The target is a corrinoid adenosyltransferase from the Microgenomates group.

Target sequence: MSITTKTGDKGYTSVAGRRVKKDSKIIEAIGTIDELQAIIEEVEIQKDLYEIMGAIACGNKITNYELRITNLENEIEKLEKKLKPVTKFLIFKKEKARKLNWVRTVVRRAERKVVALRNYKLRITNYELIVIYLNRLSDYFYLLARLREDASSR

Starting minibinder sequence: GKSKKEIIKEVEKFIDSVDKDDSSESKKMRKLFKKEFKKNLKEAKSEKDKEEVLKMFKFAFKKAISEKITNEEEFESAVNIFLGIYLVQNL

All structures and all effects on binding described here are computed, and none has been measured in an experiment.

## Design 1: positions 57 and 88

What happens when the starting binder takes p.Phe57Leu in helix 3 and p.Val88Ile in helix 4?

It becomes a far poorer predicted binder. Originally, the binder's Val88 rests against the target's Asp34 and Met53, while Phe57 has no consistent target contact. The variant cannot be placed reliably on the target, so its contacts are unknown. The larger isoleucine might crowd its site, or losing the aromatic ring might unsettle the binder's helices, but this design cannot separate the two. Neither mutation is kept.

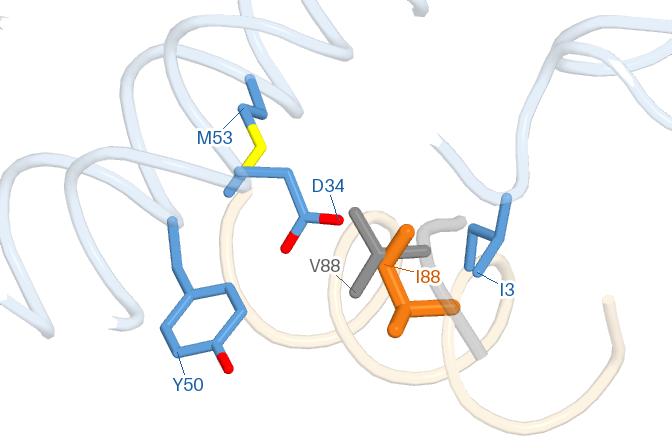
The p.Val88Ile site near the target's Asp34, Tyr50 and Met53, with the variant overlaid on the earlier pose and the old side chain in gray, the new one in orange and target residues in blue. In every panel, a dashed line is a polar contact in that particular model; the text goes by what most predictions agree on, which may be fewer bonds.

## Design 2: positions 76 and 87

How does the starting binder fare with p.Glu76Met and p.Leu87Ile, both in helix 4?

It comes out ahead in the prediction. Methionine gives up the contact that Glu76 made with the target's Thr63, and Ile87 touches only Ala57 of the target, where leucine also reached Ile30 and Met53. Elsewhere, the binder's Asn40 gains a hydrogen bond to the target's Asn60 and its Glu73 settles against Thr63, while Met56 loses touch with the target's Cys58 and Asn80 lies less snugly against Asn60. These mixed changes do not clearly explain the gain. Both mutations are carried forward in what is now the best design so far.

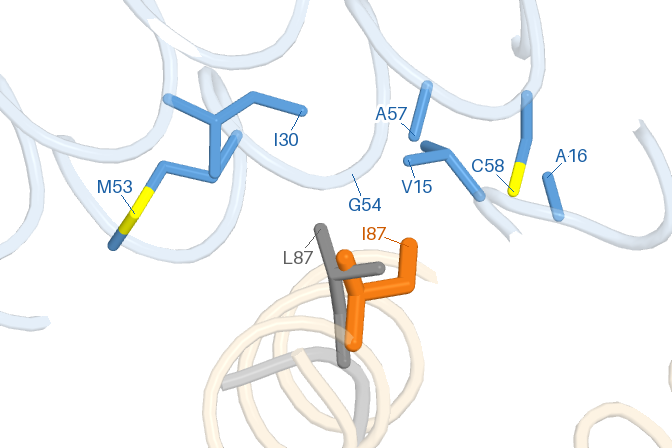
The p.Leu87Ile site, with target residues including Ile30, Met53 and Ala57.

## Design 3: positions 81 and 88

What follows from making helix 4 more polar with p.Ile81Arg and p.Val88Ser?

The modelled interface improves. Like the isoleucine before it, Arg81 lies against the target's Lys47 and Glu51, and its charged tip may suit these polar neighbours, although no salt bridge appears. Valine at 88 touched the target's Asp34 and Met53; serine instead hydrogen-bonds to Asp34 and rests against Tyr50. The binder's Leu91 also comes to touch Asp34. A hydroxyl is a natural partner for a carboxylate, but the credit cannot be assigned from this pair alone. Both mutations stay, making this the best design so far.

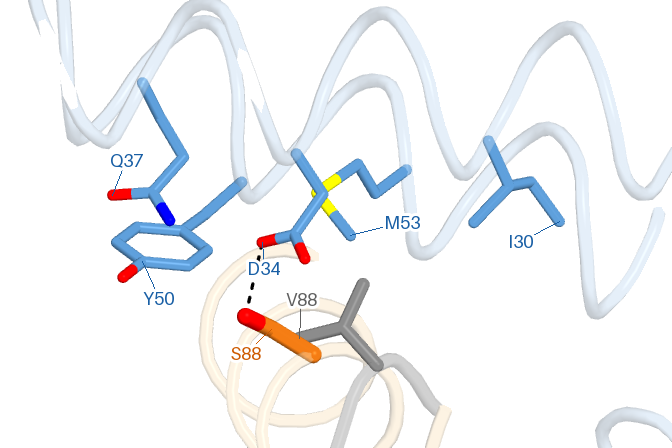
The p.Val88Ser site, with target residues including Asp34, Tyr50 and Met53.

## Design 4: position 59

Does adding a hydroxyl in helix 3 through p.Phe59Tyr matter?

Predicted binding is essentially unchanged. Neither ring makes a lasting contact with the target, so the hydroxyl has no evident partner there. The binder's Glu52 slips away from the target's Gly17 at no apparent cost. Phe59 is retained.

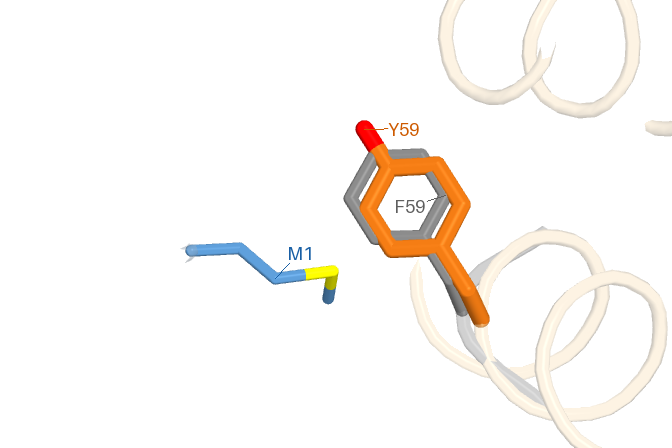
The p.Phe59Tyr site and the target's Met1.

## Design 5: positions 73 and 90

What comes of a charge reversal, p.Glu73Lys, together with p.Asn90Gln at the end of helix 4?

The design draws level with the best design so far in the prediction. Lysine, like glutamate, leans on the target's Thr63 and hydrogen-bonds to it through the binder's backbone, a bond that needs no particular charge. Asn90 only grazes the target's Met1, and glutamine finds no regular partner. Neither mutation is adopted.

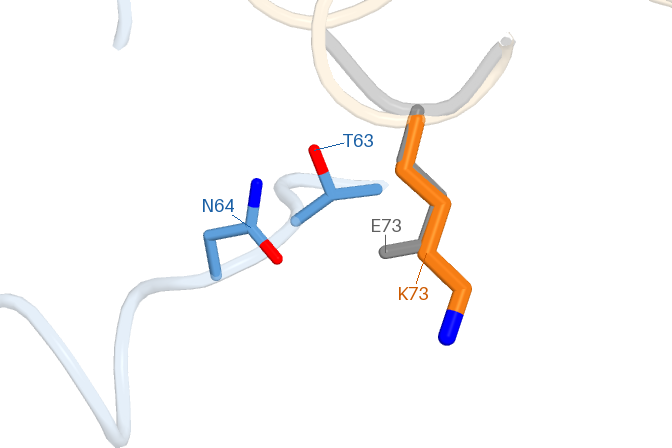
The p.Glu73Lys site beside the target's Thr63 and Asn64.

## Design 6: position 48

How does the binder respond to a charge reversal in helix 3, p.Lys48Glu?

The modelled interface holds steady. Neither lysine nor glutamate engages the target here, which probably explains why the sign of the charge makes so little difference. Lys48 stays.

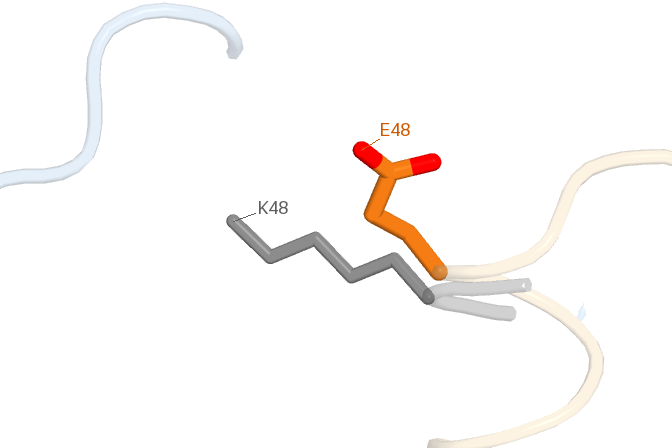
The p.Lys48Glu site, with no target residue close enough to be drawn.

## Design 7: position 52

What is the effect of trading an acid for a small hydrophobic side chain in helix 3, with p.Glu52Val?

The result is neither a better nor a poorer predicted binder. Glutamate touches the target's Gly17, whereas valine touches both Gly17 and Ala16, and the binder's Ile87 now reaches Ala16 too. Valine suits these small nonpolar neighbours, but the added contact may be too superficial to count. The mutation is set aside.

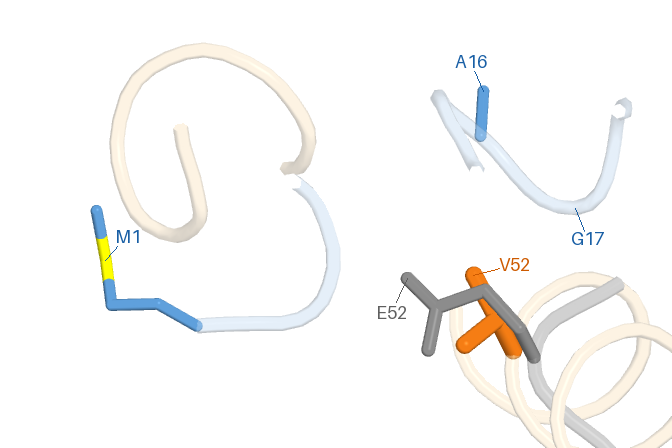
The p.Glu52Val site, with the target's Met1, Ala16 and Gly17.

## Design 8: position 88

What happens when p.Ser88Val restores the original residue at this helix 4 position?

The prediction hardly moves. Serine's hydrogen bond to the target's Asp34 and its contact with Tyr50 give way to valine's contacts with Asp34 and Met53. The binder's Arg81 picks up Tyr50, while Leu91 lets go of Asp34. Either small side chain seems to serve, which suggests that the gain in design 3 owes more to p.Ile81Arg than to the serine's hydrogen bond. Ser88 remains.

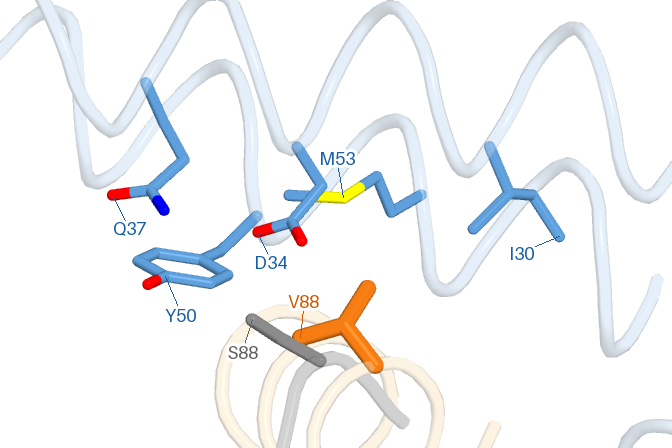
The p.Ser88Val site, with target residues including Asp34, Tyr50 and Met53.

## Design 9: position 90

How does a long, positively charged side chain fare at the end of helix 4, with p.Asn90Arg?

It leaves predicted binding about where it was. Asparagine brushes the target's Met1, and arginine forms no persistent contact. Around the target's Arg18, a salt bridge from the binder's Glu43 appears as a hydrogen bond from Asn40 disappears, and the two may offset each other. Asn90 is kept.

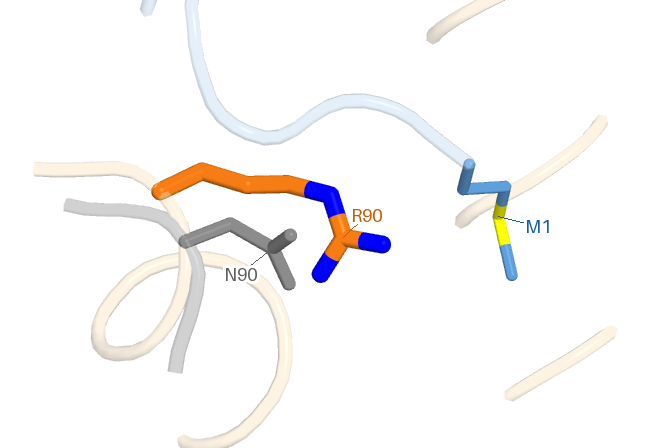
The p.Asn90Arg site and the target's Met1.

## Design 10: positions 57 and 81

What do p.Phe57His in helix 3 and p.Arg81Lys in helix 4 do together?

The modelled interface deteriorates. Lysine preserves arginine's charge and its contacts with the target's Lys47 and Glu51. Histidine loses the faint contact between Phe57 and the target's Cys58, and the binder's Asn40 loses its hydrogen bonds to the target's Arg18 and the backbone of Cys58. A smaller, polar ring at 57 may support this region less well, although the lysine cannot be ruled out as a cause. Both mutations are dropped.

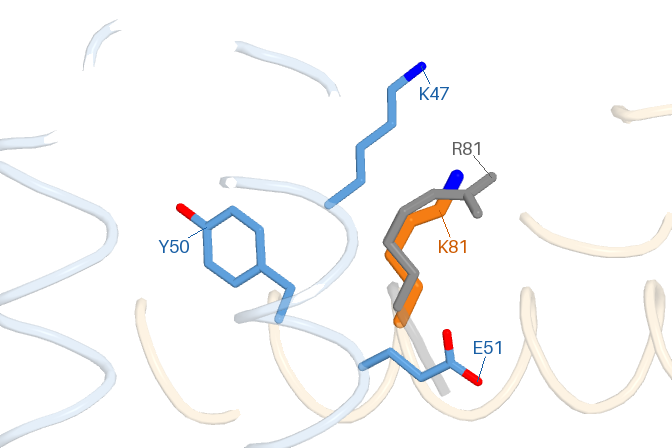
The p.Arg81Lys site, with the target's Lys47, Tyr50 and Glu51.

## Design 11: positions 56 and 73

What if two side chains are shortened, by p.Met56Ser in helix 3 and p.Glu73Asp in helix 4?

The design finishes roughly even in the prediction. Serine no longer reaches the target's Ala16 as methionine did. Aspartate keeps both the backbone hydrogen bond to the target's Thr63 and the contact with it, just as lysine did. The binder's Asp49 loses a hydrogen bond to the target's Ser14, while Glu43 gains a salt bridge with the target's Arg18. Methionine's contact seems dispensable, at least in this combination. Neither mutation is carried forward.

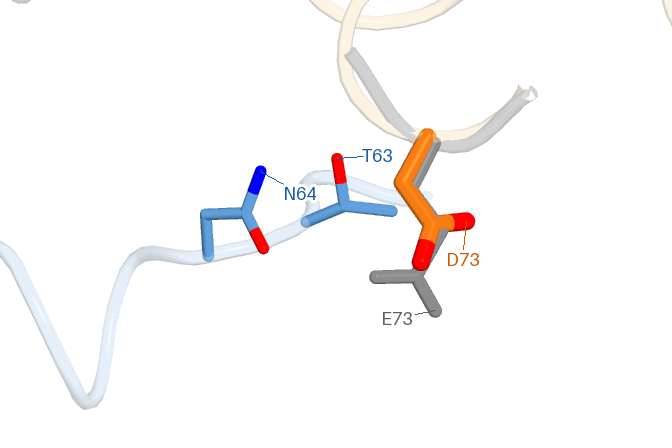
The p.Glu73Asp site beside the target's Thr63 and Asn64.

## Design 12: position 36

How does a short, neutral side chain in helix 2 compare, with p.Glu36Ser?

This design is a better predicted binder. Glutamate merely rests against the target's Asn60, whereas serine hydrogen-bonds to it. The binder's Asn80, another partner of Asn60, also gains contact with the target's Ala55. The compact hydroxyl probably meets the Asn60 amide more readily than a long, flexible acid can, and may let the surfaces settle closer. The mutation is kept, and this becomes the best design so far.

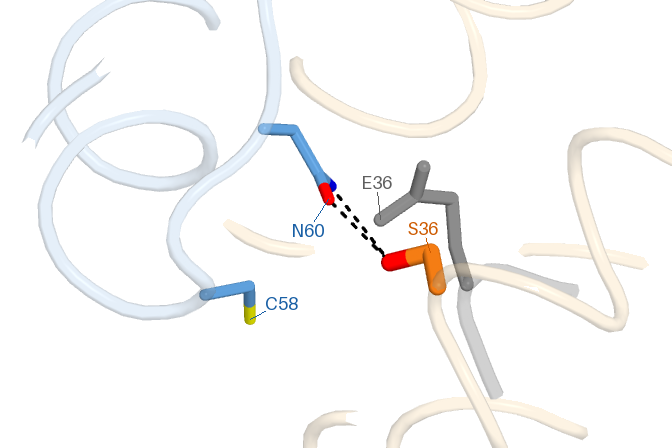
The p.Glu36Ser site, with the target's Cys58 and Asn60.

## Design 13: positions 80 and 81

What happens when neighbouring residues in helix 4 change through p.Asn80Trp and p.Arg81Gln?

The design comes out far behind in the prediction. Tryptophan still touches the target's Glu51 and Asn60 and hydrogen-bonds to the backbone of Lys61, but it lacks asparagine's hydrogen bond to Asn60 and contact with Ala55. Glutamine keeps arginine's contacts with the target's Lys47 and Glu51, without the charge.

Other losses spread along the helix: the binder's Glu73, Leu83 and Ser88 no longer rest against the target's Thr63, Cys58 and Tyr50, respectively. This suggests that a bulky ring in a snug polar site pushes the helix off its seat, though glutamine may share the blame. Neither mutation is kept.

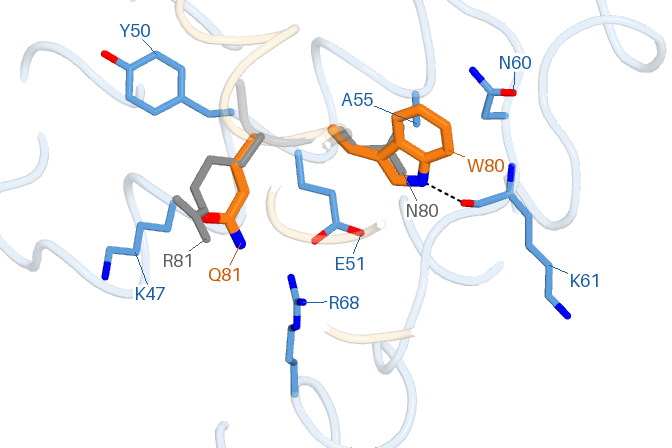
The p.Asn80Trp and p.Arg81Gln sites, with target residues including Lys47, Glu51, Ala55, Asn60 and Lys61.

## Design 14: position 43

Does removing a negative charge from helix 2 with p.Glu43Asn make a difference?

The modelled interface is about as good as before. Glutamate lies against the target's Arg18 and forms a salt bridge with it; asparagine keeps the contact without the bridge. That bridge comes and goes in other designs without much effect, so it probably contributes little. Glu43 stays.

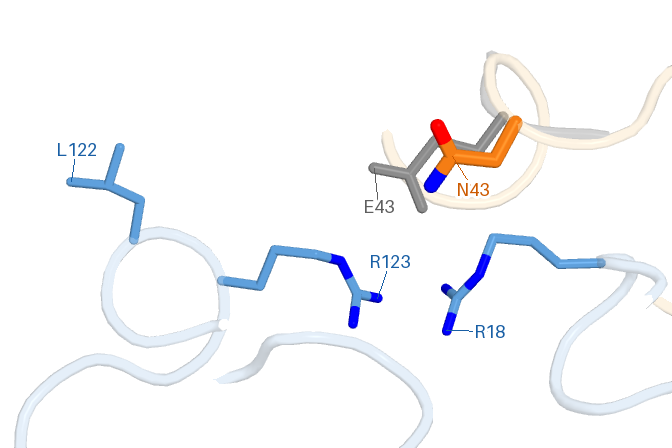
The p.Glu43Asn site, with the target's Arg18, Leu122 and Arg123.

## Design 15: position 57

What does p.Phe57Leu in helix 3 do on its own?

It yields a poorer predicted binder. Phenylalanine now sits against the target's Cys58, and leucine fails to hold that contact. The binder's Met56 moves onto Cys58 and its Ala44 meets the target's Gly17, but Asn80 fits less closely against the target's Asn60. Since histidine also features in a design that falls behind, the large nonpolar ring seems to matter, perhaps by bracing the binder as well as touching the target. This mutation may also account for part of the loss in design 1. Phe57 is retained.

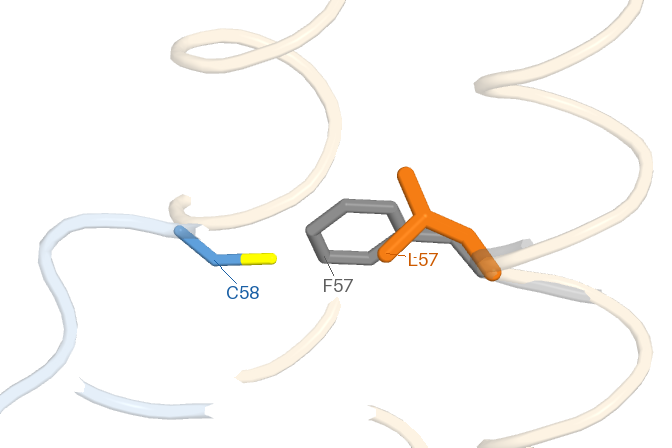
The p.Phe57Leu site beside the target's Cys58.

## Design 16: positions 81 and 85

How does helix 4 respond to p.Arg81Tyr combined with p.Ile85Leu?

The prediction puts it on a par with the best design so far. Tyrosine keeps arginine's contact with the target's Lys47 and trades Glu51 for Tyr50, while leucine rests on Tyr50 as isoleucine did. A positive charge at 81 therefore seems unnecessary, at least alongside Leu85; a long side chain with a polar tip may be enough. Neither mutation is adopted.

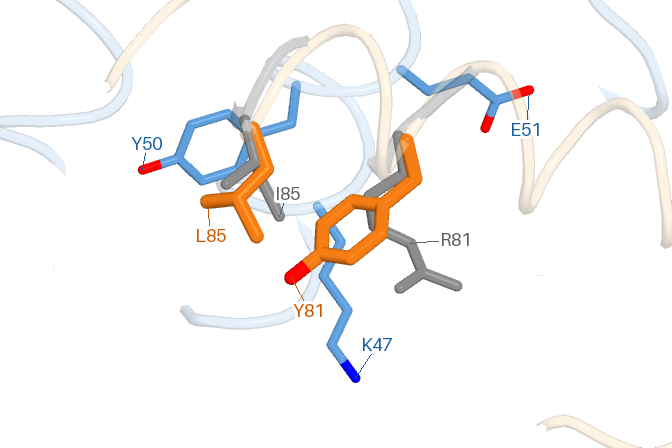
The p.Arg81Tyr and p.Ile85Leu sites, with the target's Lys47, Tyr50 and Glu51.

## What the predictions favor

Design 12 is the best overall, and a far better predicted binder than the starting sequence. It carries p.Glu36Ser, p.Glu76Met, p.Ile81Arg, p.Leu87Ile and p.Val88Ser.

Final sequence: GKSKKEIIKEVEKFIDSVDKDDSSESKKMRKLFKKSFKKNLKEAKSEKDKEEVLKMFKFAFKKAISEKITNEEEFMSAVNRFLGIYISQNL

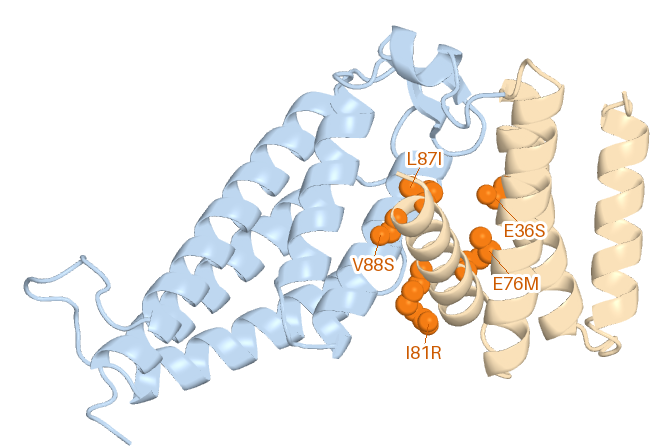
The whole final complex, with the target in pale blue, the binder in pale orange and the side chains that differ from the start as orange spheres.

The predictions favor compact polar side chains around the target's Cys58-to-Lys61 stretch. The binder's Ser36 and Asn80 hydrogen-bond to Asn60, and its Lys39, Asn40 and Asn80 bond to the target's backbone. Next to these, a large aromatic residue, the binder's Phe57, is preferred against Cys58.

Along binder helix 4, Ser77 hydrogen-bonds to the target's Glu51 and Arg68, though it is never varied. Position 81 appears to suit a long, polar-tipped residue beside the target's Lys47, position 85 a hydrophobic one against Tyr50, and position 88 a small one, serine or valine, near Asp34. Met76 and Ile87 help as a pair, for reasons the contacts leave open.

The substitutions tried at binder positions 43, 48, 52, 56, 59, 73 and 90 bring little predicted change, even when they add a contact or alter a charge. The clearest thing to avoid is leucine in place of Phe57. Histidine at 57, tryptophan at 80 and isoleucine at 88 also warrant caution, although each is seen only alongside another mutation.